Side-chain swaps in a minibinder against an S1 motif domain

How can a small protein cover exposed aromatic rings while also satisfying the charged and polar groups around them? That was the problem posed by a site on the S1 motif domain of translation initiation factor 2 subunit alpha from Halobacterium salinarum. Every structure and outcome here was computed, and none was measured.

The target sequence was: GELVVGKVDDIEDFGVFVDLEQYQDKRGLVHVSEVASGWIKNVRDHVNEDQTVVAKVLGVDESAQQIDLSLK

The starting binder, 82 residues long, was: MSFVEKVKLIAERLKERLKGVKNAEMRVLKDGDVVIVFELPRLKTNLFVRSDGRINLESLKRYFSDEERRIIREEVDEVLSQ

Predicted complex (target, then binder):
């Protein structure tokens, strides 16, 4: 549930990768279902590479060094 | 087989065994990480595969049943063990 600040690093059709200032050894991932409320036709319509975002932490996967995030 | 080739094989096998999946493909990301991208009816999702076999099946709970996640674990373990 905590909020974190990050920068959009890579945009895929399944989600958005975010470099996190607070968790430099882990990557943040915003799954496509968490990018915005409603139907997402194209992820790139909602975010840009190098964009700074504030995201909510949904969970941490230590084994994959991944933090699941939401922009909703 | 290389690790990348093994993950490609895993994706191919999962495409055959997971009935709710329209497609499953191995993808190498910008940073070199290897994922399997699953195409579901309304969205895509992903599974990171580490070279030592680590995967996060809990993250897939929203999309795959207990049986389907067991199938994923089985194929990953089988192929990575050779």
């Amino acid at each position: 549930g905590e909020l974190v600040v990050g920068k959009v690093d890579d945009i895929e059709d399944f989600g958005v990768f975010v470099d996190l200032e607070q968790y430099q050894d882990k990557r943040g991932l915003v799954h496509v279902s968490e990018v915005a409320s409603g139907w997402i036709k194209n992820v790139r319509d909602h975010v840009n590479e190098d964009q700074t975002v504030v995201a909510k932490v949904l969970g941490v996967d230590e084994s994959a060094q991944q933090i699941d995030l939401s922009l909703k | 087989m290389s690790f990348v080739e093994k993950v490609k094989l895993i994706a191919e096998r999962l495409k055959e065994r997971l009935k709710g999946v329209k497609n499953a493909e191995m993808r190498v990301l910008k940073d070199g990480d290897v994922v399997i991208v699953f195409e579901l009816p309304r969205l895509k999702t992903n599974l990171f595969v580490r070279s030592d076999g680590r995967i996060n099946l809990e993250s897939l709970k929203r999309y795959f049943s207990d049986e389907e996640r067991r199938i994923i674990r089985e194929e990953v373990d089988e192929v990575l063990s050779q």

The target offered Phe14, Phe17, Leu29 and His31 for packing, along with acidic residues such as Glu12, Asp13 and Glu34. The binder met them with three strands and several loops. Each mutant was made from, and compared with, the best design so far, which we will call the reference.

The first mutant changed binder Arg54 to Glu and Tyr63 to Trp, and was predicted to bind far more tightly. Both positions lay in loops. Glu54 still rested against target Ser63, without arginine's hydrogen bond to its backbone. Trp63 gave up tyrosine's hydrogen bond to target His31 but lay across both His31 and Ser33. Nearby, binder Leu43 reached target Val32, and binder Lys44 lost a backbone hydrogen bond to His31. Broader packing may have outweighed the lost bonds, though neither swap was tested alone. This became the reference.

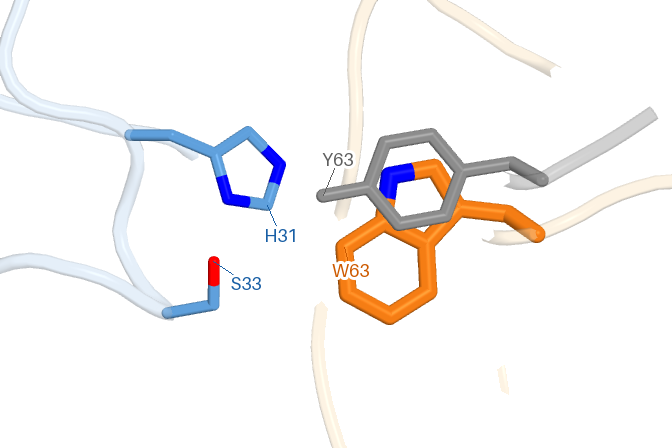
Tyr63 to Trp, with the old side chain gray, the new one orange, and target His31 and Ser33 blue. Each close-up shows one of several predicted models, with close polar atoms joined by dashes; a bond that most other predictions lack is treated as absent in the text.

Swapping binder Lys30 to Asn and Lys44 to Ile was predicted to weaken binding greatly. Lys30, in a loop, had touched target Asp10, while Lys44, on the third strand, had lain against Phe14 and formed a salt bridge with Asp13. The mutant could not be placed reliably on the target. Losing two long, positive side chains beside an acidic patch was a plausible cause.

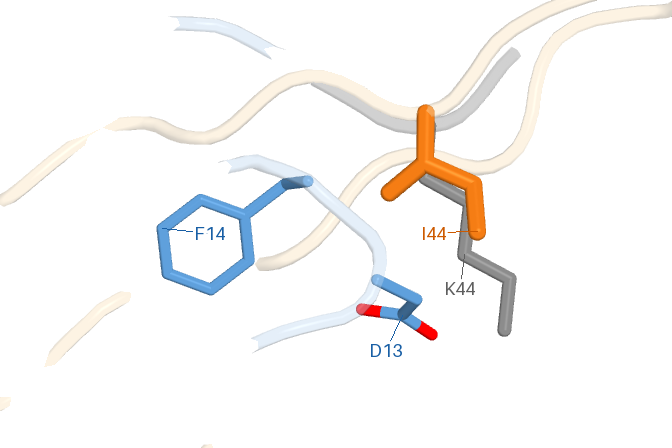
Lys44 to Ile, overlaid on the reference pose near target Asp13 and Phe14.

With Phe48 to Lys and Trp63 to Tyr, the binder was predicted to bind much more weakly. Phe48, on the third strand, had contacted target Phe17 and Ala64, nonpolar company that probably suited a charged lysine poorly. The indole covering target His31 and Ser33 went at the same time, and no dependable binding arrangement emerged.

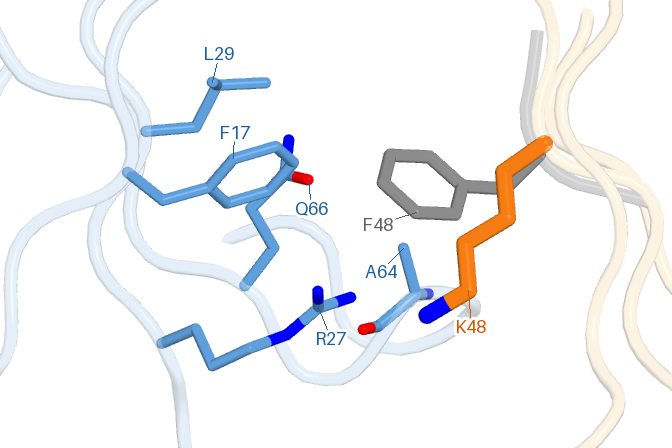
Phe48 to Lys, overlaid on the reference pose among target Phe17, Leu29, Ala64 and Gln66.

A single swap on the binder's first strand, Arg27 to Gln, was predicted to weaken binding sharply. Arginine had formed salt bridges with target Glu12 and Asp13. Glutamine could offer hydrogen bonds but no charge, which may explain why the binder's position became uncertain.

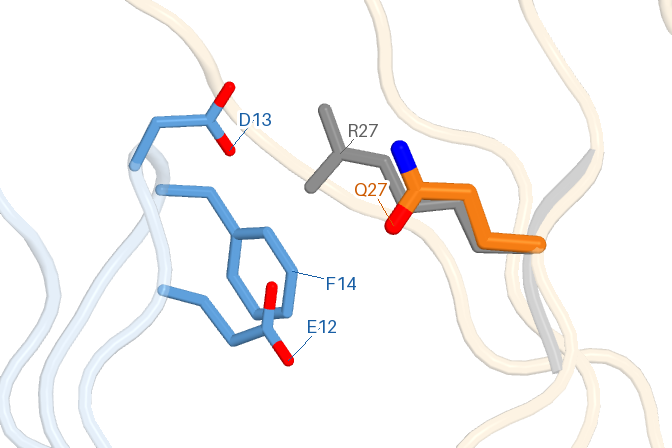
Binder Arg27 to Gln, overlaid on the reference pose beside target Glu12, Asp13 and Phe14.

The mutant carrying Arg27 to Lys and Arg62 to Ser was predicted to bind far more weakly. Its contacts could not be assigned with confidence. Lysine kept the charge but lacked the broad guanidinium group that had spanned target Glu12 and Asp13, and serine could not replace the loop's salt bridge to target Glu34. Either swap could have been responsible.

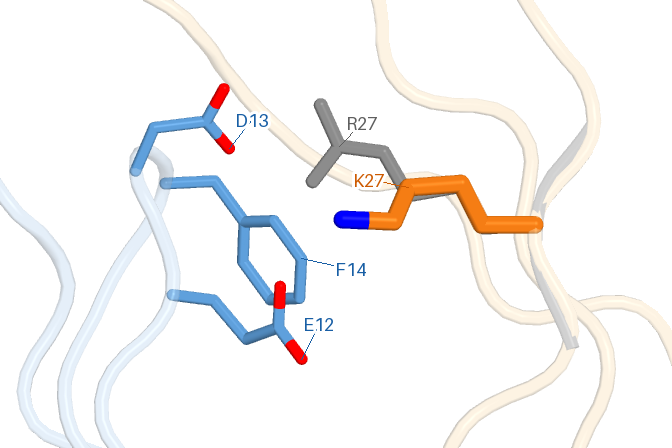
Binder Arg27 to Lys, overlaid on the reference pose beside target Glu12, Asp13 and Phe14.

On its own, binder Arg62 to Tyr was predicted to weaken binding greatly. The swap removed the charge that had paired with target Glu34, and left no trustworthy model of the complex. That did not prove the salt bridge essential, since the loop might simply have had trouble accommodating a rigid ring.

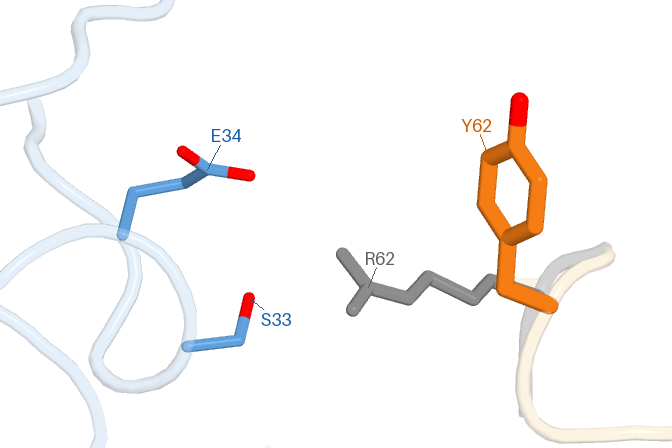
Arg62 to Tyr, overlaid on the reference pose near target Ser33 and Glu34.

Changing Asn46 to Pro, on the binder's third strand, was predicted to strengthen binding greatly. Both residues leaned on target Phe14, but proline presented a nonpolar ring in place of a polar amide. Binder Phe48 also gained contact with target Leu29. A snugger hydrophobic fit, perhaps helped by a stiffer backbone, was a reasonable reading. Pro46 joined Glu54 and Trp63 in the reference.

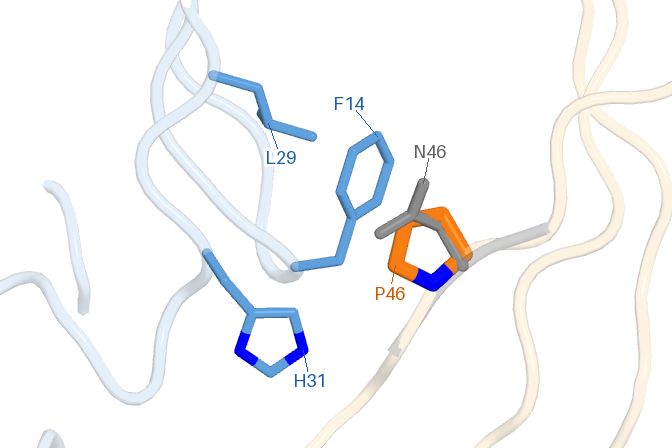
Asn46 to Pro, with target Phe14, Leu29 and His31.

Next came binder Lys44 to Asn, and this mutant was predicted to bind more weakly. Asn44 hydrogen-bonded to target Asp13 and made a backbone hydrogen bond to His31, but lysine's salt bridge and its packing against Asp13 and Phe14 were gone. The new bonds apparently did not repay what the longer side chain had provided.

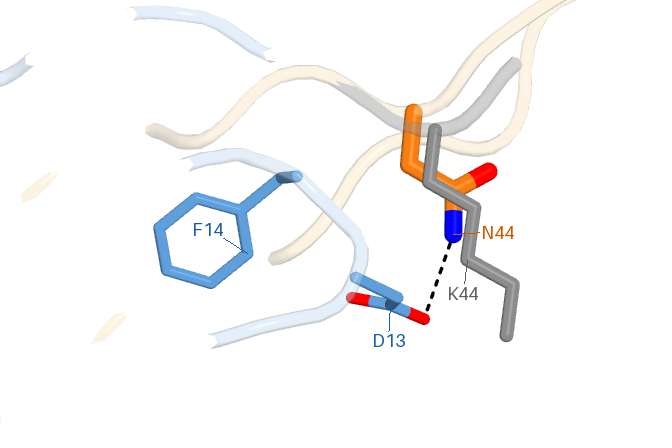
Lys44 to Asn, with target Asp13 and Phe14.

Returning binder Pro46 to Asn and Trp63 to Tyr was predicted to weaken binding by a wide margin. Tyr63 and the Lys44 backbone recovered their hydrogen bonds to target His31, while binder Leu43 lost target Val32 and binder Phe48 lost target Leu29. Once more, packing seemed worth more here than added hydrogen bonds.

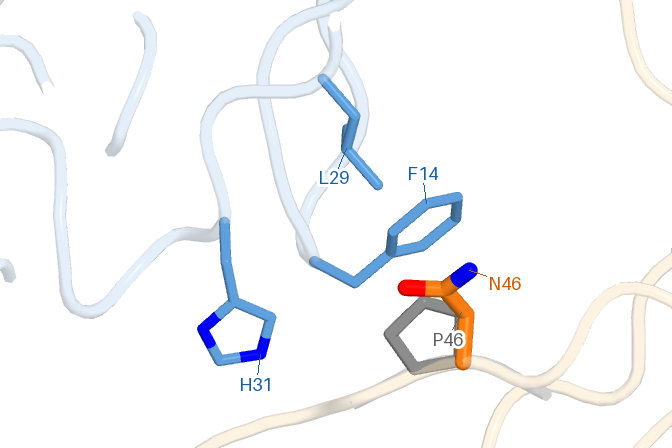
Pro46 to Asn, with target Phe14, Leu29 and His31.

When Arg27 to Lys was paired with Phe48 to Leu, the binder was predicted to bind much more weakly. Arginine had bridged target Glu12 and Asp13, and phenylalanine had reached target Phe17, Leu29 and Gln66. The swaps preserved charge and nonpolar character, so shape probably mattered at one position or both, although the complex was too uncertain to show how.

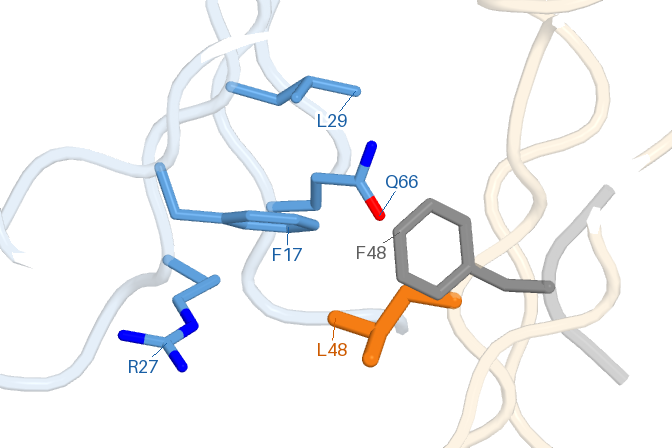
Phe48 to Leu, overlaid on the reference pose among target Phe17, Arg27, Leu29 and Gln66.

Together, binder Pro46 to Leu and Glu54 to Gln were predicted to weaken binding greatly. Leu46 touched target Phe14 and Leu29, but binder Phe48 lost its own contact with that leucine, and Gln54 only grazed target Ser63. The larger residue at 46 may have competed with Phe48, though the second swap could have contributed.

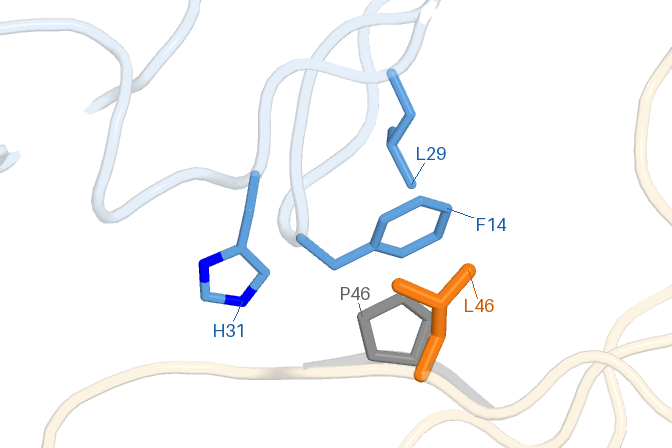
Pro46 to Leu, with target Phe14, Leu29 and His31.

A mutant with Lys44 to Tyr and Glu54 to Arg was predicted to bind about as tightly as the reference, which stayed in place. Tyrosine lost the salt bridge yet still lay against target Asp13 and Phe14. Arg54 scarcely met target Ser63, and binder Leu43 slipped off target His31. Set beside the asparagine result, this suggested that packing at 44 could matter more than charge.

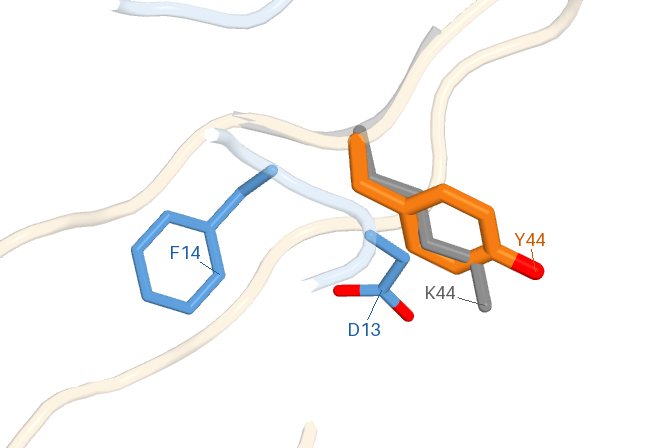
Lys44 to Tyr, with target Asp13 and Phe14.

Two binder loop swaps, Asp31 to Asn and Arg42 to Pro, were predicted to leave binding essentially unchanged. Asn31 gave up a salt bridge to target Arg27, while Pro42 settled against target Trp39, which arginine had only brushed. The effects may have cancelled, or both may have been small. Neither swap was kept.

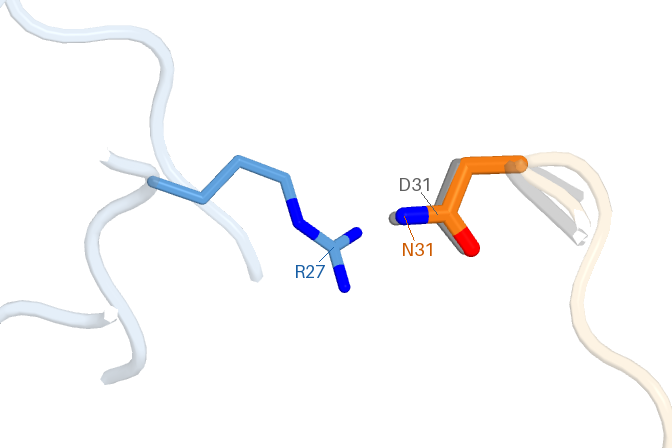
Binder Asp31 to Asn, with target Arg27.

After binder Ile55 to Val and Arg62 to Glu, predicted binding was about the same, and the reference stood. Loop position 55 had no lasting target contact with either residue. By now Arg62 was hydrogen-bonding to target Ser33 rather than pairing with Glu34, and glutamate made no persistent contact. A positive charge at 62 thus seemed dispensable in this background, and the contacts left the earlier tyrosine result unexplained.

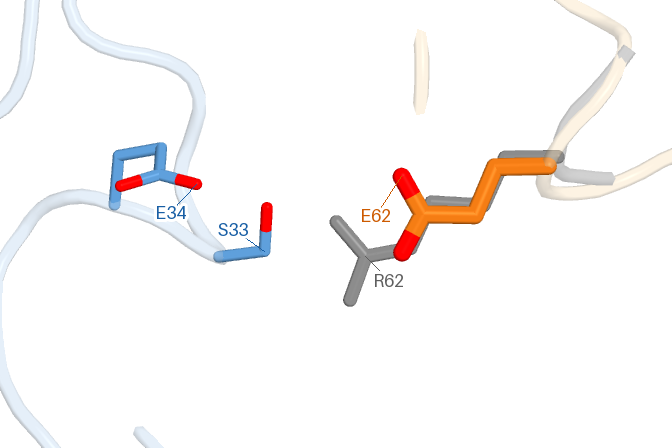
Arg62 to Glu, with target Ser33 and Glu34.

Combining binder Arg27 to Ala with Pro46 to Gln was predicted to weaken binding severely. Alanine lost the salt bridges to target Glu12 and Asp13, and binder Lys30 lost its salt bridge and hydrogen bond to target Asp9. Gln46 still touched target Phe14, but binder Phe48 again let go of target Leu29. Both the charged and the nonpolar losses probably contributed.

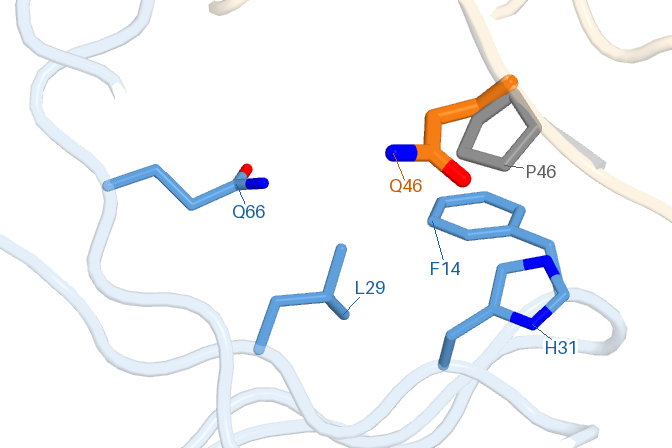
Pro46 to Gln, with target Phe14, Leu29, His31 and Gln66.

With Asp33 to Arg and Glu54 to Asp, the binder was predicted to bind more tightly. Asp33, on the second strand, had hardly reached target Arg27. The longer arginine lay against that residue and hydrogen-bonded to target Gln66 and the backbone of Ala64, while Asp54 kept the contact with target Ser63. The new contacts pointed to Arg33, but the swaps were not separated. Both were carried forward.

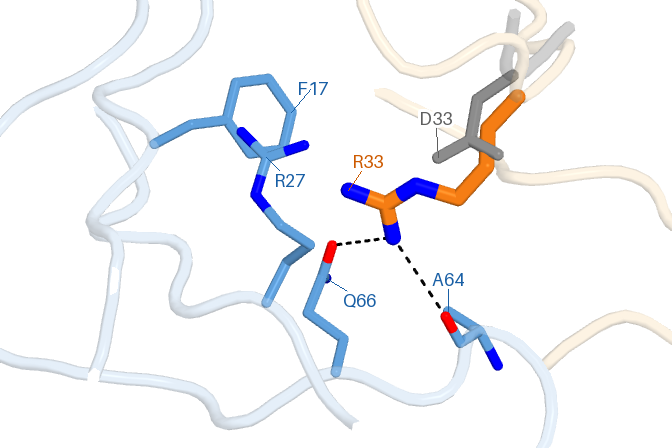
Binder Asp33 to Arg, with target Phe17, Arg27, Ala64 and Gln66.

That mutant was the best overall. It differed from the start by Asp33 to Arg, Asn46 to Pro, Arg54 to Asp and Tyr63 to Trp, and was predicted to bind far more tightly, through a confidently modelled interface.

Its sequence was: MSFVEKVKLIAERLKERLKGVKNAEMRVLKDGRVVIVFELPRLKTPLFVRSDGDINLESLKRWFSDEERRIIREEVDEVLSQ

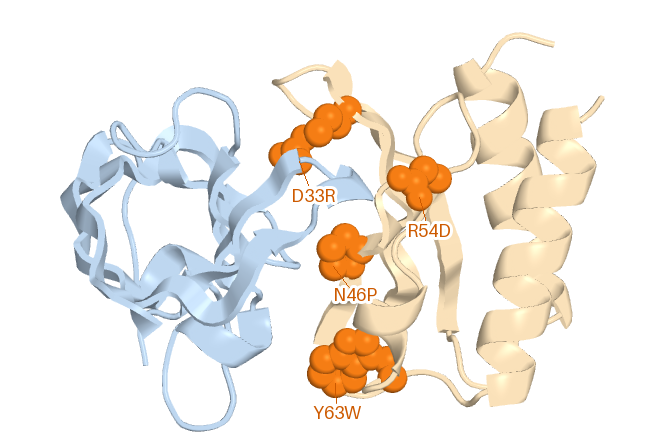
The whole final complex, with the target pale blue, the binder pale orange, and side chains that differ from the start as orange spheres.

So what did this target want from a binder? At the centre, the predictions favored close nonpolar packing: a compact proline at binder position 46 against target Phe14, and phenylalanine at 48 against target Phe17 and Leu29. The binder's own Leu29 and Val37 also covered Phe14, but were never varied. Around that centre, the predictions favored arginine at 27 for target Glu12 and Asp13, and a side chain at 44 long enough to lie along Asp13 and Phe14. On the less direct evidence of paired swaps, they also favored tryptophan at 63 against target His31 and arginine at 33 reaching Ala64 and Gln66, accompanied by aspartate at 54.

The predictions argued against replacing binder Arg27 or Phe48, even with similar residues, against asparagine, glutamine or leucine at 46, against asparagine at 44, and against tyrosine at 62. Around target Phe14 and His31, they disfavored giving up packing to gain hydrogen bonds.